Tuning a nanobody against a Clostridioides cupin domain

The target is a cupin domain-containing protein from an unclassified Clostridioides.

Target sequence: MVEQIFKLSVPNNERIVKKVISHEDFSYLQIVLNKGDKLAKYLSNANTYITVVRGTLSICLGKQEIHQYNAGILLKIPINTKIDVKNLHDDVLELIVIKVPVS

Starting nanobody (numbered sequentially, not by an antibody scheme): QVQLAESGGGLVQPGGSLRLSCSASGGTFSEYDLGWYRQAPGKQRELVASILSFFGDYTNYADSVKGRFTISRDNVEKRVYLEMNNLKPEDTAVYYCNAERFGKNYWGQGTQVTVSS

The two are predicted to dock like this:
């Protein structure tokens, strides 16, 4: 087959942080957060693209106030940005995160 | 470049404990995803535990070691550890330290763990 197939985890009431693809050109991650889950604060070291697949993303970027984004939104976050992610809503939050290294 | 060196392997009785250590030099250690793999004779190398550099050092474990093994990292000392408790004969293997970033993998030389009466 010409395509290469990768499988995402099925959400299962546990927090998921899965590195699905690691490649010289990019990393592809699946993140699943249940109500009240958060990720540790992170200073981005690559251009970071976050797609909200489902649920509502609550996020602080740099010194900005918290913002909320519904499913269907794609964020591009530059390198050296503080990222603070949490799920403050009842529905499960699923994100796809792509990291692209700076050349 | 990252260079990795494992230590802490040895012979231990079933039910015993060992702590593996892996030292790293070169590169920006905190940016690497780290892992322990193992390979028994005649078998394929398998992931035992990983600790991602992304979002607070998220950890993953093979089902066969959950609750018995603990991976951790020390970014200041540039070390990754595997605490192994309640060891079983099936844990016998050469254990390898791994560092990975954007598809590039670096491996240590391996350390032998033998669990036998």
């Amino acid at each position: 087959m010409v395509e290469q197939i990768f499988k995402l985890s099925v959400p299962n009431n546990e927090r998921i942080v899965k590195k699905v693809i690691s490649h010289e050109d990019f990393s592809y991650l699946q993140i699943v957060l249940n109500k009240g889950d958060k990720l540790a604060k992170y200073l981005s070291n690559a251009n970071t693209y976050i797609t909200v697949v489902r649920g509502t993303l609550s996020i602080c970027l740099g010194k900005q106030e918290i913002h909320q984004y519904n499913a269907g939104i794609l964020l591009k976050i530059p390198i050296n940005t503080k990222i603070d992610v949490k799920n403050l809503h009842d529905d499960v939050l699923e994100l796809i995160v792509i990291k692209v290294p700076v050349s | 470049q990252v260079q990795l060196a494992e230590s802490g392997g040895g012979l231990v009785q079933p039910g015993g404990s060992l702590r593996l250590s892996c030292s790293a030099s070169g590169g920006t250690f905190s940016e690497y995803d780290l892992g322990w793999y193992r390979q028994a004779p005649g078998k394929q190398r398998e992931l035992v535990a990983s600790i991602l550099s992304f979002f607070g050092d998220y950890t993953n474990y093979a089902d066969s070691v959950k609750g018995r093994f603990t991976i951790s990292r020390d970014n200041v000392e540039k070390r990754v550890y595997l605490e192994m408790n309640n060891l079983k004969p099936e844990d016998t293997a050469v254990y390898y330290c791994n560092a990975e970033r954007f598809g590039k993998n670096y491996w240590g030389q391996g350390t032998q763990v033998t669990v036998s009466s």

All structures here are computed, and every shift in binding reflects how a prediction rates that mutant's interface, not a measurement.

Mutant 1. F54L and Y58R, both in the nanobody's CDR2, make predicted binding weaker. F54 lies against the target's L29 and Y42, whereas leucine keeps Y42 and trades L29 for K99. Y58 rests on the target's R15 and V17 and hydrogen-bonds to the R15 backbone, but arginine retains only V17. A positive charge may sit poorly near R15, though either change could be responsible. The starting design remains the parent sequence.

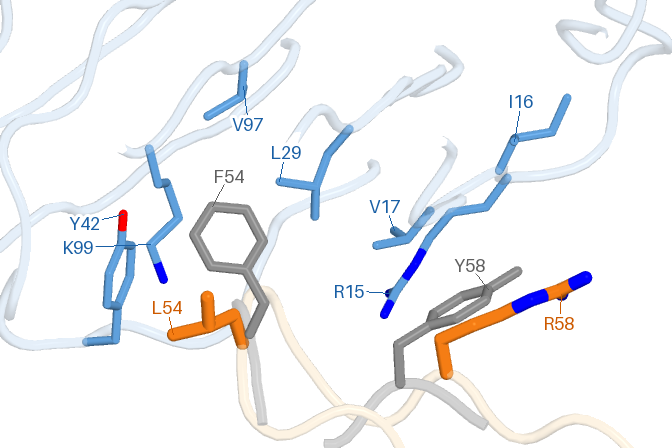
F54L and Y58R, with old side chains in gray, new ones in orange and target residues, including R15, V17, L29 and Y42, in blue. The close-ups each come from a single predicted structure, whose polar contacts are dashed; the discussion ignores those that don't recur across predictions.

Mutant 2. With F102L in CDR3, computed binding goes down sharply. F102 makes a backbone-to-backbone hydrogen bond with the target's E24 and nestles among E24, F26, S27, K99 and P101. With leucine, the nanobody cannot be placed reliably on the target. Both side chains are hydrophobic, so greasiness alone seems insufficient here. The change is dropped.

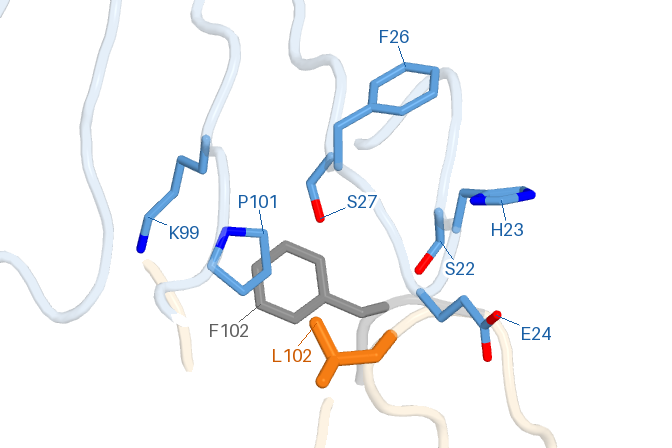
F102L shown with the target's E24, F26, S27, K99 and P101.

Mutant 3. Y58F in CDR2 is predicted to bind better. Removing the hydroxyl costs the hydrogen bond to the target's R15 backbone, but the ring stays against R15 and V17, and the nanobody's L52 now reaches V17 too. A polar group must shed water to enter an interface, and this hydrogen bond may not have repaid that cost. The mutant becomes the parent sequence.

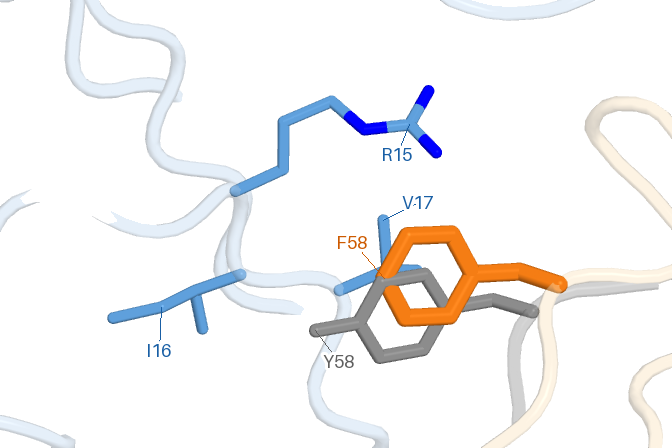
Y58F beside the target's R15, I16 and V17.

Mutant 4. F54G and F55I together give higher predicted affinity. In the parent sequence, these CDR2 rings cover a largely hydrophobic target patch: F54 touches V17, L29 and Y42, and F55 touches I31, L39 and Y42. Afterwards, G54 only grazes Y42, L43 and N45, while I55 sits on V17 and Y42. The contacts alone do not explain the gain, although a slimmer, more flexible loop may settle more easily. Both changes are carried forward.

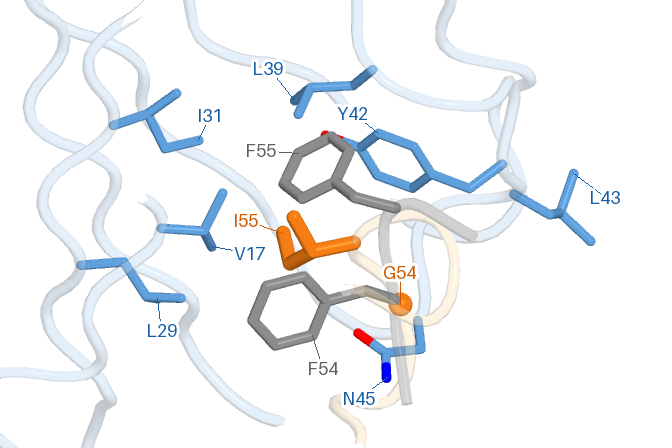
F54G and F55I with the target's V17, L29, I31, L39 and Y42.

Mutant 5. Combining G56L in CDR2 with F102L in CDR3 makes predicted binding much weaker. G56 only brushes the target's A40 and Y42, while F102 holds the site around E24 and F26. The mutant has no dependable docked arrangement. Since F102L had the same effect alone, this says little about position 56, and neither change is kept.

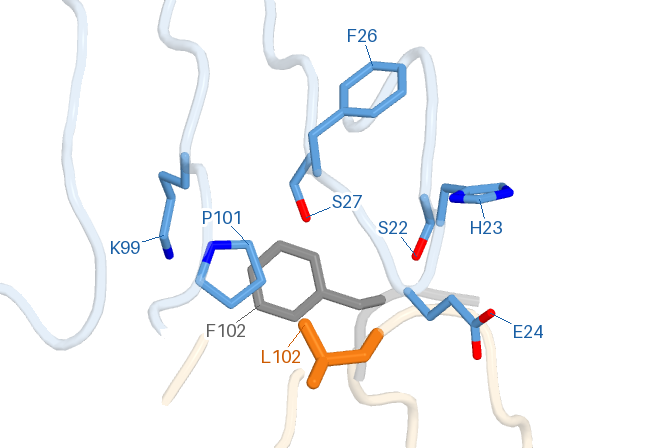
F102L among the target's E24, F26, S27, K99 and P101.

Mutant 6. For I55V in CDR2 with F102Y in CDR3, predicted affinity is far lower. The shorter valine keeps the target's V17 but loses Y42. Y102 lies against the target's S22, H23 and E24, without the backbone bond to E24 or the contacts with F26, S27, K99 and P101. The nanobody's E100 loses its salt bridge to the target's K19, and G103 its bond to the target's S22. New contacts from the nanobody's D33 and S53 to K19 apparently do not compensate. The interface rearranges, though which change drives this is unclear, and the parent sequence stays.

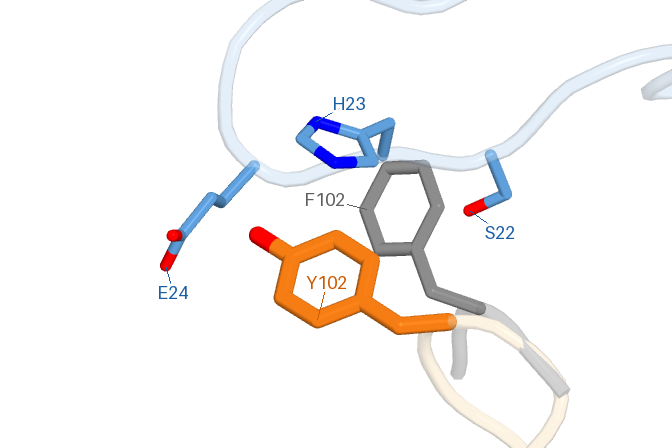
F102Y near the target's S22, H23 and E24, with the old binder laid onto the new pose.

Mutant 7. G54A in CDR2 and E100R in CDR3 send computed binding steeply down. G54 makes only glancing contact, but E100 forms a salt bridge with the target's K19 and a hydrogen bond with its S22. The mutant finds no convincing position on the target. Putting a positive charge opposite a lysine is a plausible cause, although the added methyl at 54 could also matter. Both changes are discarded.

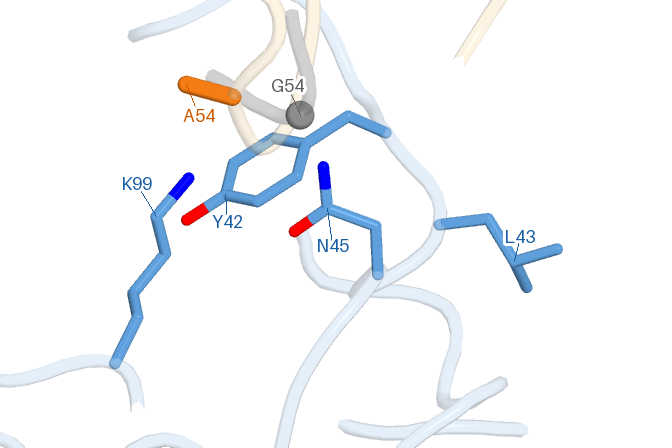
G54A near the target's Y42, L43, N45 and K99, with the mutant laid onto the earlier design's pose.

Mutant 8. The CDR3 pair R101Q and F102S is predicted to bind far worse. R101 merely skims the target's S22 and N45, whereas F102 is lodged between the E24 region and P101. No reliable complex emerges. Serine would leave most of the ring's space empty, but the lost arginine may contribute as well. The parent sequence is retained.

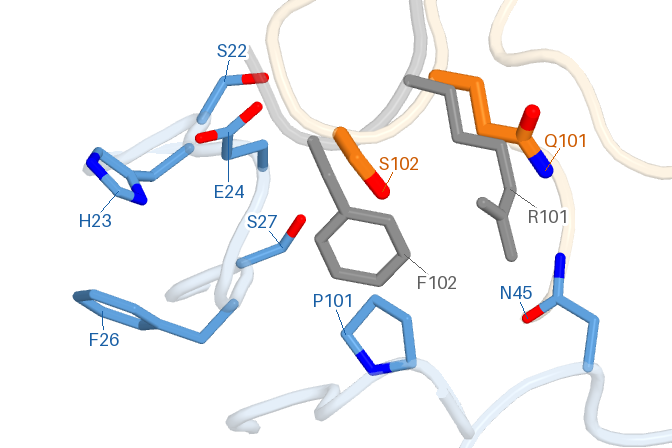
R101Q and F102S with the target's S22, E24, F26, N45 and P101.

Mutant 9. When D33T in CDR1 joins F102H in CDR3, predicted binding is much weaker. Threonine cannot supply the charge for D33's salt bridge to the target's K19, and histidine puts a smaller, more polar ring where F102 meets the target's F26 and P101. The mutant's placement is too uncertain to read new contacts or to separate the two effects. Neither change survives.

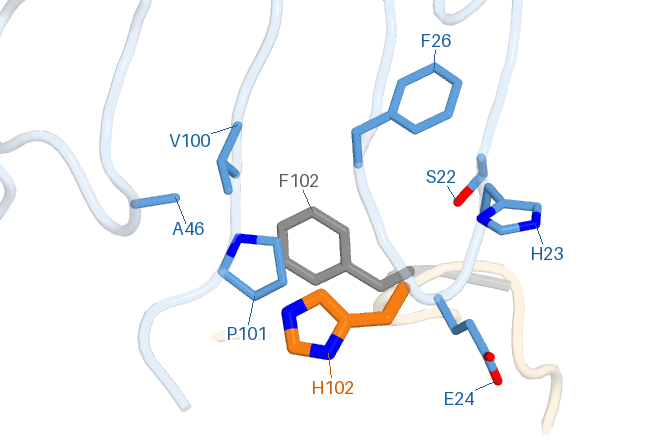
F102H near the target's E24, F26 and P101, with the mutant laid onto the earlier design's pose.

Mutant 10. I55M in CDR2 plus F102A in CDR3 lowers predicted affinity. Methionine keeps the target's Y42 and exchanges V17 for I31. Alanine still touches the target's E24 but loses the backbone bond and the rest of the ring's contacts. That loss may explain the decline, yet the drop is milder than with leucine at 102, so side-chain size is no simple guide. The parent sequence stands.

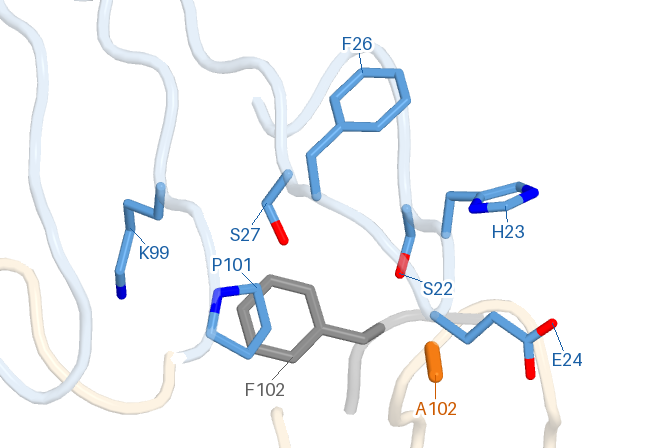
F102A shown with the target's E24, F26, S27, K99 and P101.

Mutant 11. With G56R in CDR2 and G103L in CDR3, computed binding goes down a long way. G56 sits at the fringe of the target's A40 and Y42, and the G103 backbone hydrogen-bonds to the target's S22. The mutant cannot be docked with confidence. Glycine allows close approaches and backbone angles that other residues resist, so either loop might be disturbed. Both glycines stay.

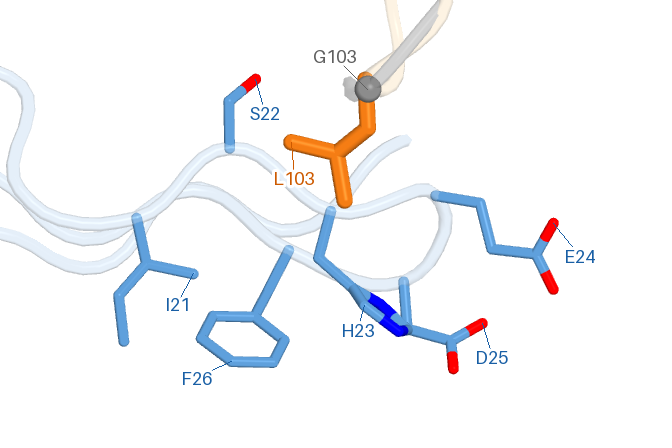
G103L near the target's S22, H23 and E24, with the mutant laid onto the earlier design's pose.

Mutant 12. F58R in CDR2 and R101L in CDR3 leave predicted affinity far lower. F58 lies on the target's R15 and V17, while R101 has only slight contact with its S22 and N45. No trustworthy new contacts can be read. As in mutant 1, arginine at 58 may be repelled by R15, but in both cases a second change clouds the comparison. The pair is set aside.

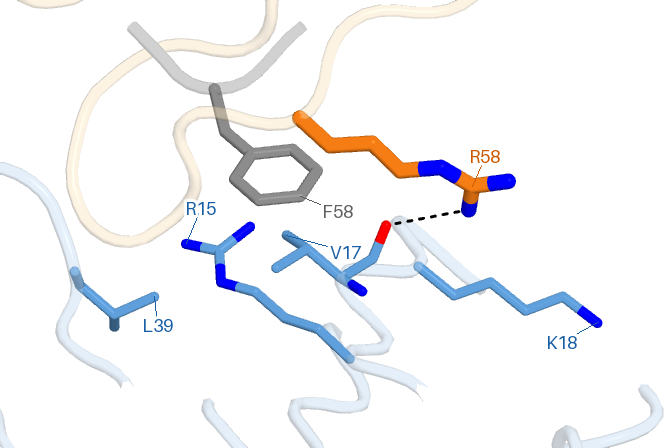
F58R beside the target's R15, V17, K18 and L39.

Mutant 13. D33Y in CDR1 with G56Y in CDR2 is predicted to bind much worse. One change removes a charged partner of the target's K19, and the other adds a large ring where glycine just reaches the target's A40 and Y42. The prediction settles on no clear binding mode. Lost charge pairing and crowding are both possible reasons, and the parent sequence is unchanged.

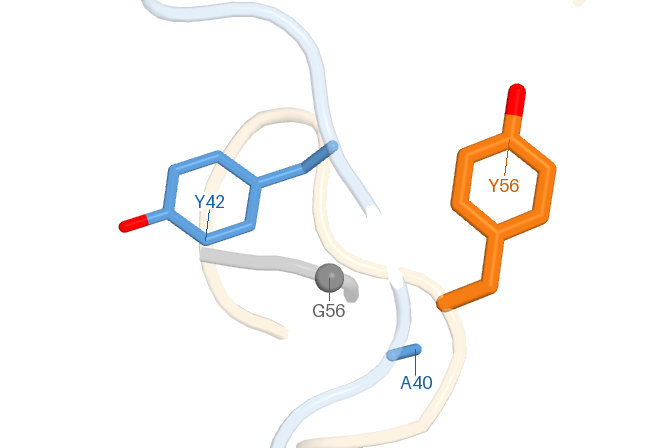
G56Y near the target's A40 and Y42, with the mutant laid onto the earlier design's pose.

Mutant 14. F58L alone, in CDR2, makes predicted binding far weaker. Leucine keeps the target's V17 and picks up L39, but it leaves R15, and the nanobody's I55 also loses touch with V17. A flat ring probably spans R15 and V17 in a way that a branched side chain cannot, and may help seat the neighboring loop residues. F58 is kept.

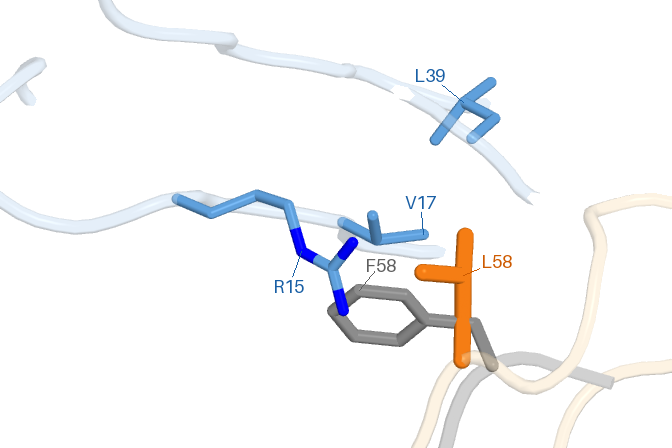
F58L with the target's R15, V17 and L39.

Mutant 15. After F102Q in CDR3, computed binding is about the same. Glutamine preserves the backbone bond and the contact with the target's E24 but gives up F26, S27, K99 and P101. Meanwhile, the backbone of the nanobody's G54 gains a hydrogen bond to the target's K99, which may offset the loss. So a ring at 102 is not essential, and holding the backbone against E24 may matter more. The contacts do not reveal why glutamine manages this when leucine does not. With no gain, the parent sequence keeps F102.

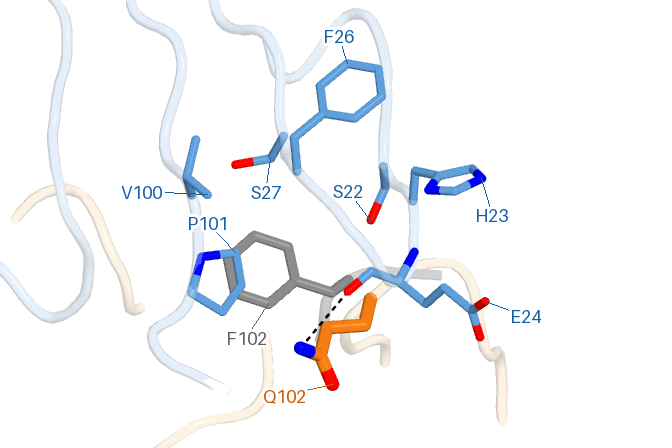
F102Q among the target's E24, F26, S27 and P101.

Mutant 16. I55W in CDR2 and G103E in CDR3 bring predicted affinity down steeply. In the parent sequence, I55 fits against the target's V17 and Y42, and G103 bonds through its backbone to the target's S22. The mutant yields no reliable arrangement. Tryptophan may be too bulky, or glutamate may distort CDR3 while adding negative charge near the target's E24. Neither change is adopted.

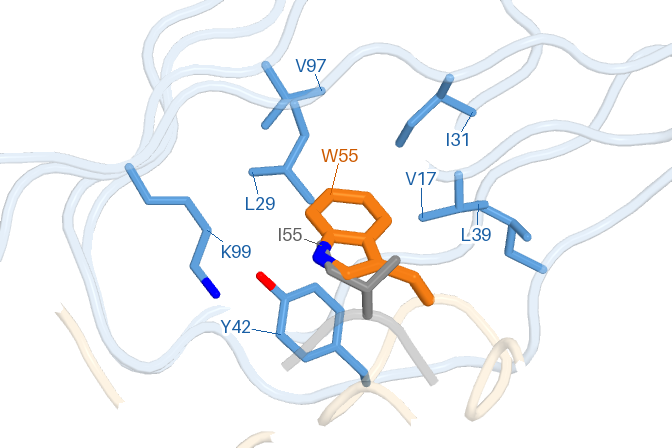
I55W with the target's V17, L29, I31, L39 and Y42.

Mutant 17. With E31R in CDR1 and D57Y in CDR2, predicted binding is stronger. E31 only grazes the target's N45, and R31 remains peripheral, near N45, I79 and N80. D57 has no steady partner, but Y57 rests against the target's Y42. Elsewhere, the nanobody's I55 adds the target's I31, R101 hydrogen-bonds to the target's N45 backbone, and F102 adds the target's A46. The new aromatic contact is an appealing explanation, but neither change is tested alone. Both enter the parent sequence.

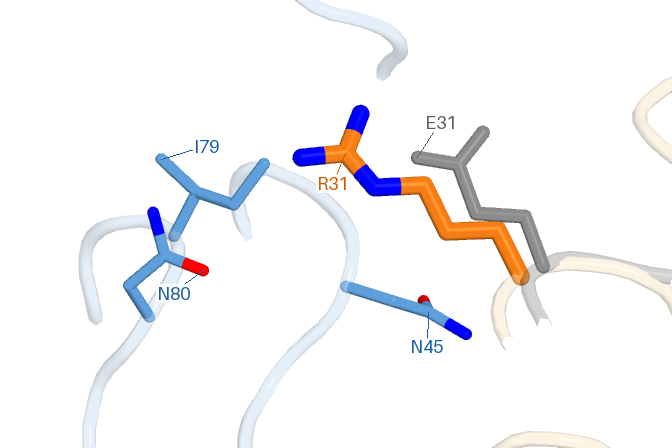
E31R near the target's N45, I79 and N80.

Mutant 18. Pairing Y57F in CDR2 with F102V in CDR3 makes computed binding go down sharply. Y57 lies on the target's Y42, and F102's site now includes the target's A46 and V100. The mutant has no credible placement. A short, branched valine may fit poorly at 102, as leucine seems to, so the value of the Y57 hydroxyl remains unknown. Both changes are dropped.

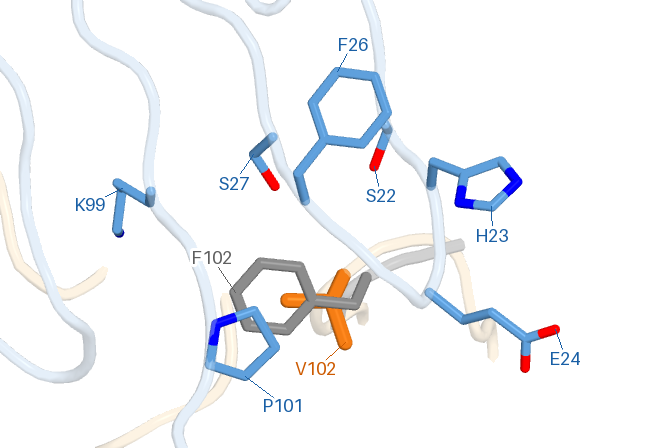
F102V shown with the target's E24, F26, S27, K99 and P101.

Mutant 19. F58Y, which restores the original CDR2 tyrosine, is predicted to bind worse. F58 lies along the target's R15, I16 and V17, whereas tyrosine keeps R15 and V17 but loses I16. The nanobody's framework residue N60 also loses a hydrogen bond to the V17 backbone. Together with mutant 3, this suggests that the hydroxyl hinders a close fit. The parent sequence keeps F58.

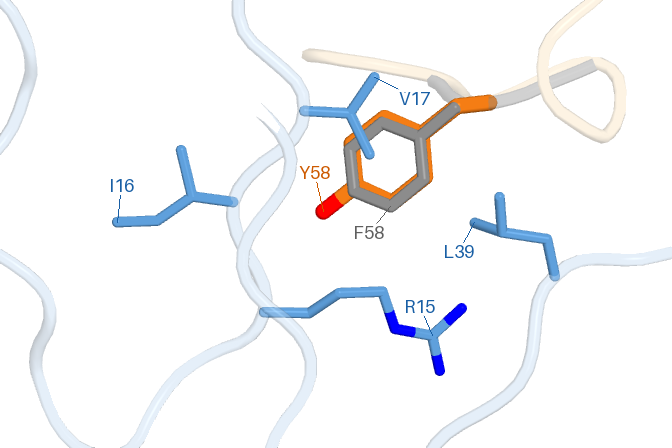
F58Y beside the target's R15, I16, V17 and L39.

The best design overall is mutant 17, which carries E31R, F54G, F55I, D57Y and Y58F. It is predicted to bind far better than the starting nanobody, and its modelled interface is moderately confident.

Final sequence: QVQLAESGGGLVQPGGSLRLSCSASGGTFSRYDLGWYRQAPGKQRELVASILSGIGYFTNYADSVKGRFTISRDNVEKRVYLEMNNLKPEDTAVYYCNAERFGKNYWGQGTQVTVSS

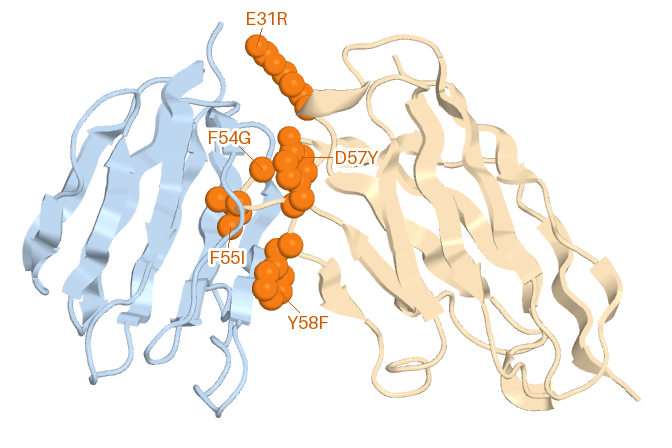
The final complex, with the target in pale blue, the nanobody in pale orange and side chains that differ from the start as orange spheres.

Against this target, the predictions favor phenylalanine at nanobody position 58, laid along the target's R15, I16 and V17. Single changes show it preferred over tyrosine and strongly over leucine. Beside it, they favor glycine at 54, isoleucine at 55 facing the target's V17, I31 and Y42, and tyrosine at 57 against Y42. These residues, like the peripheral R31, arrived in pairs, so their individual worth is uncertain.

In CDR3, the predictions favor a residue at 102 that keeps its backbone bonded to the target's E24. Phenylalanine does so while filling the site by the target's F26 and P101, and glutamine does about as well with less contact. Leucine is one to avoid, and tyrosine, histidine, serine, valine and alanine all appear only in paired mutants with weaker predicted binding.

The favored design also keeps the acidic D33 and E100 paired with the target's K19, and E100 and the G103 backbone bonded to the target's S22. The nanobody's S53 and R101 hydrogen-bond to the target's N45, and its N60 to the target's V17 backbone. On the weaker evidence of paired changes, the predictions argue against removing either acid, replacing R101, putting arginine at 58 or tryptophan at 55, or adding bulk at G56 and G103.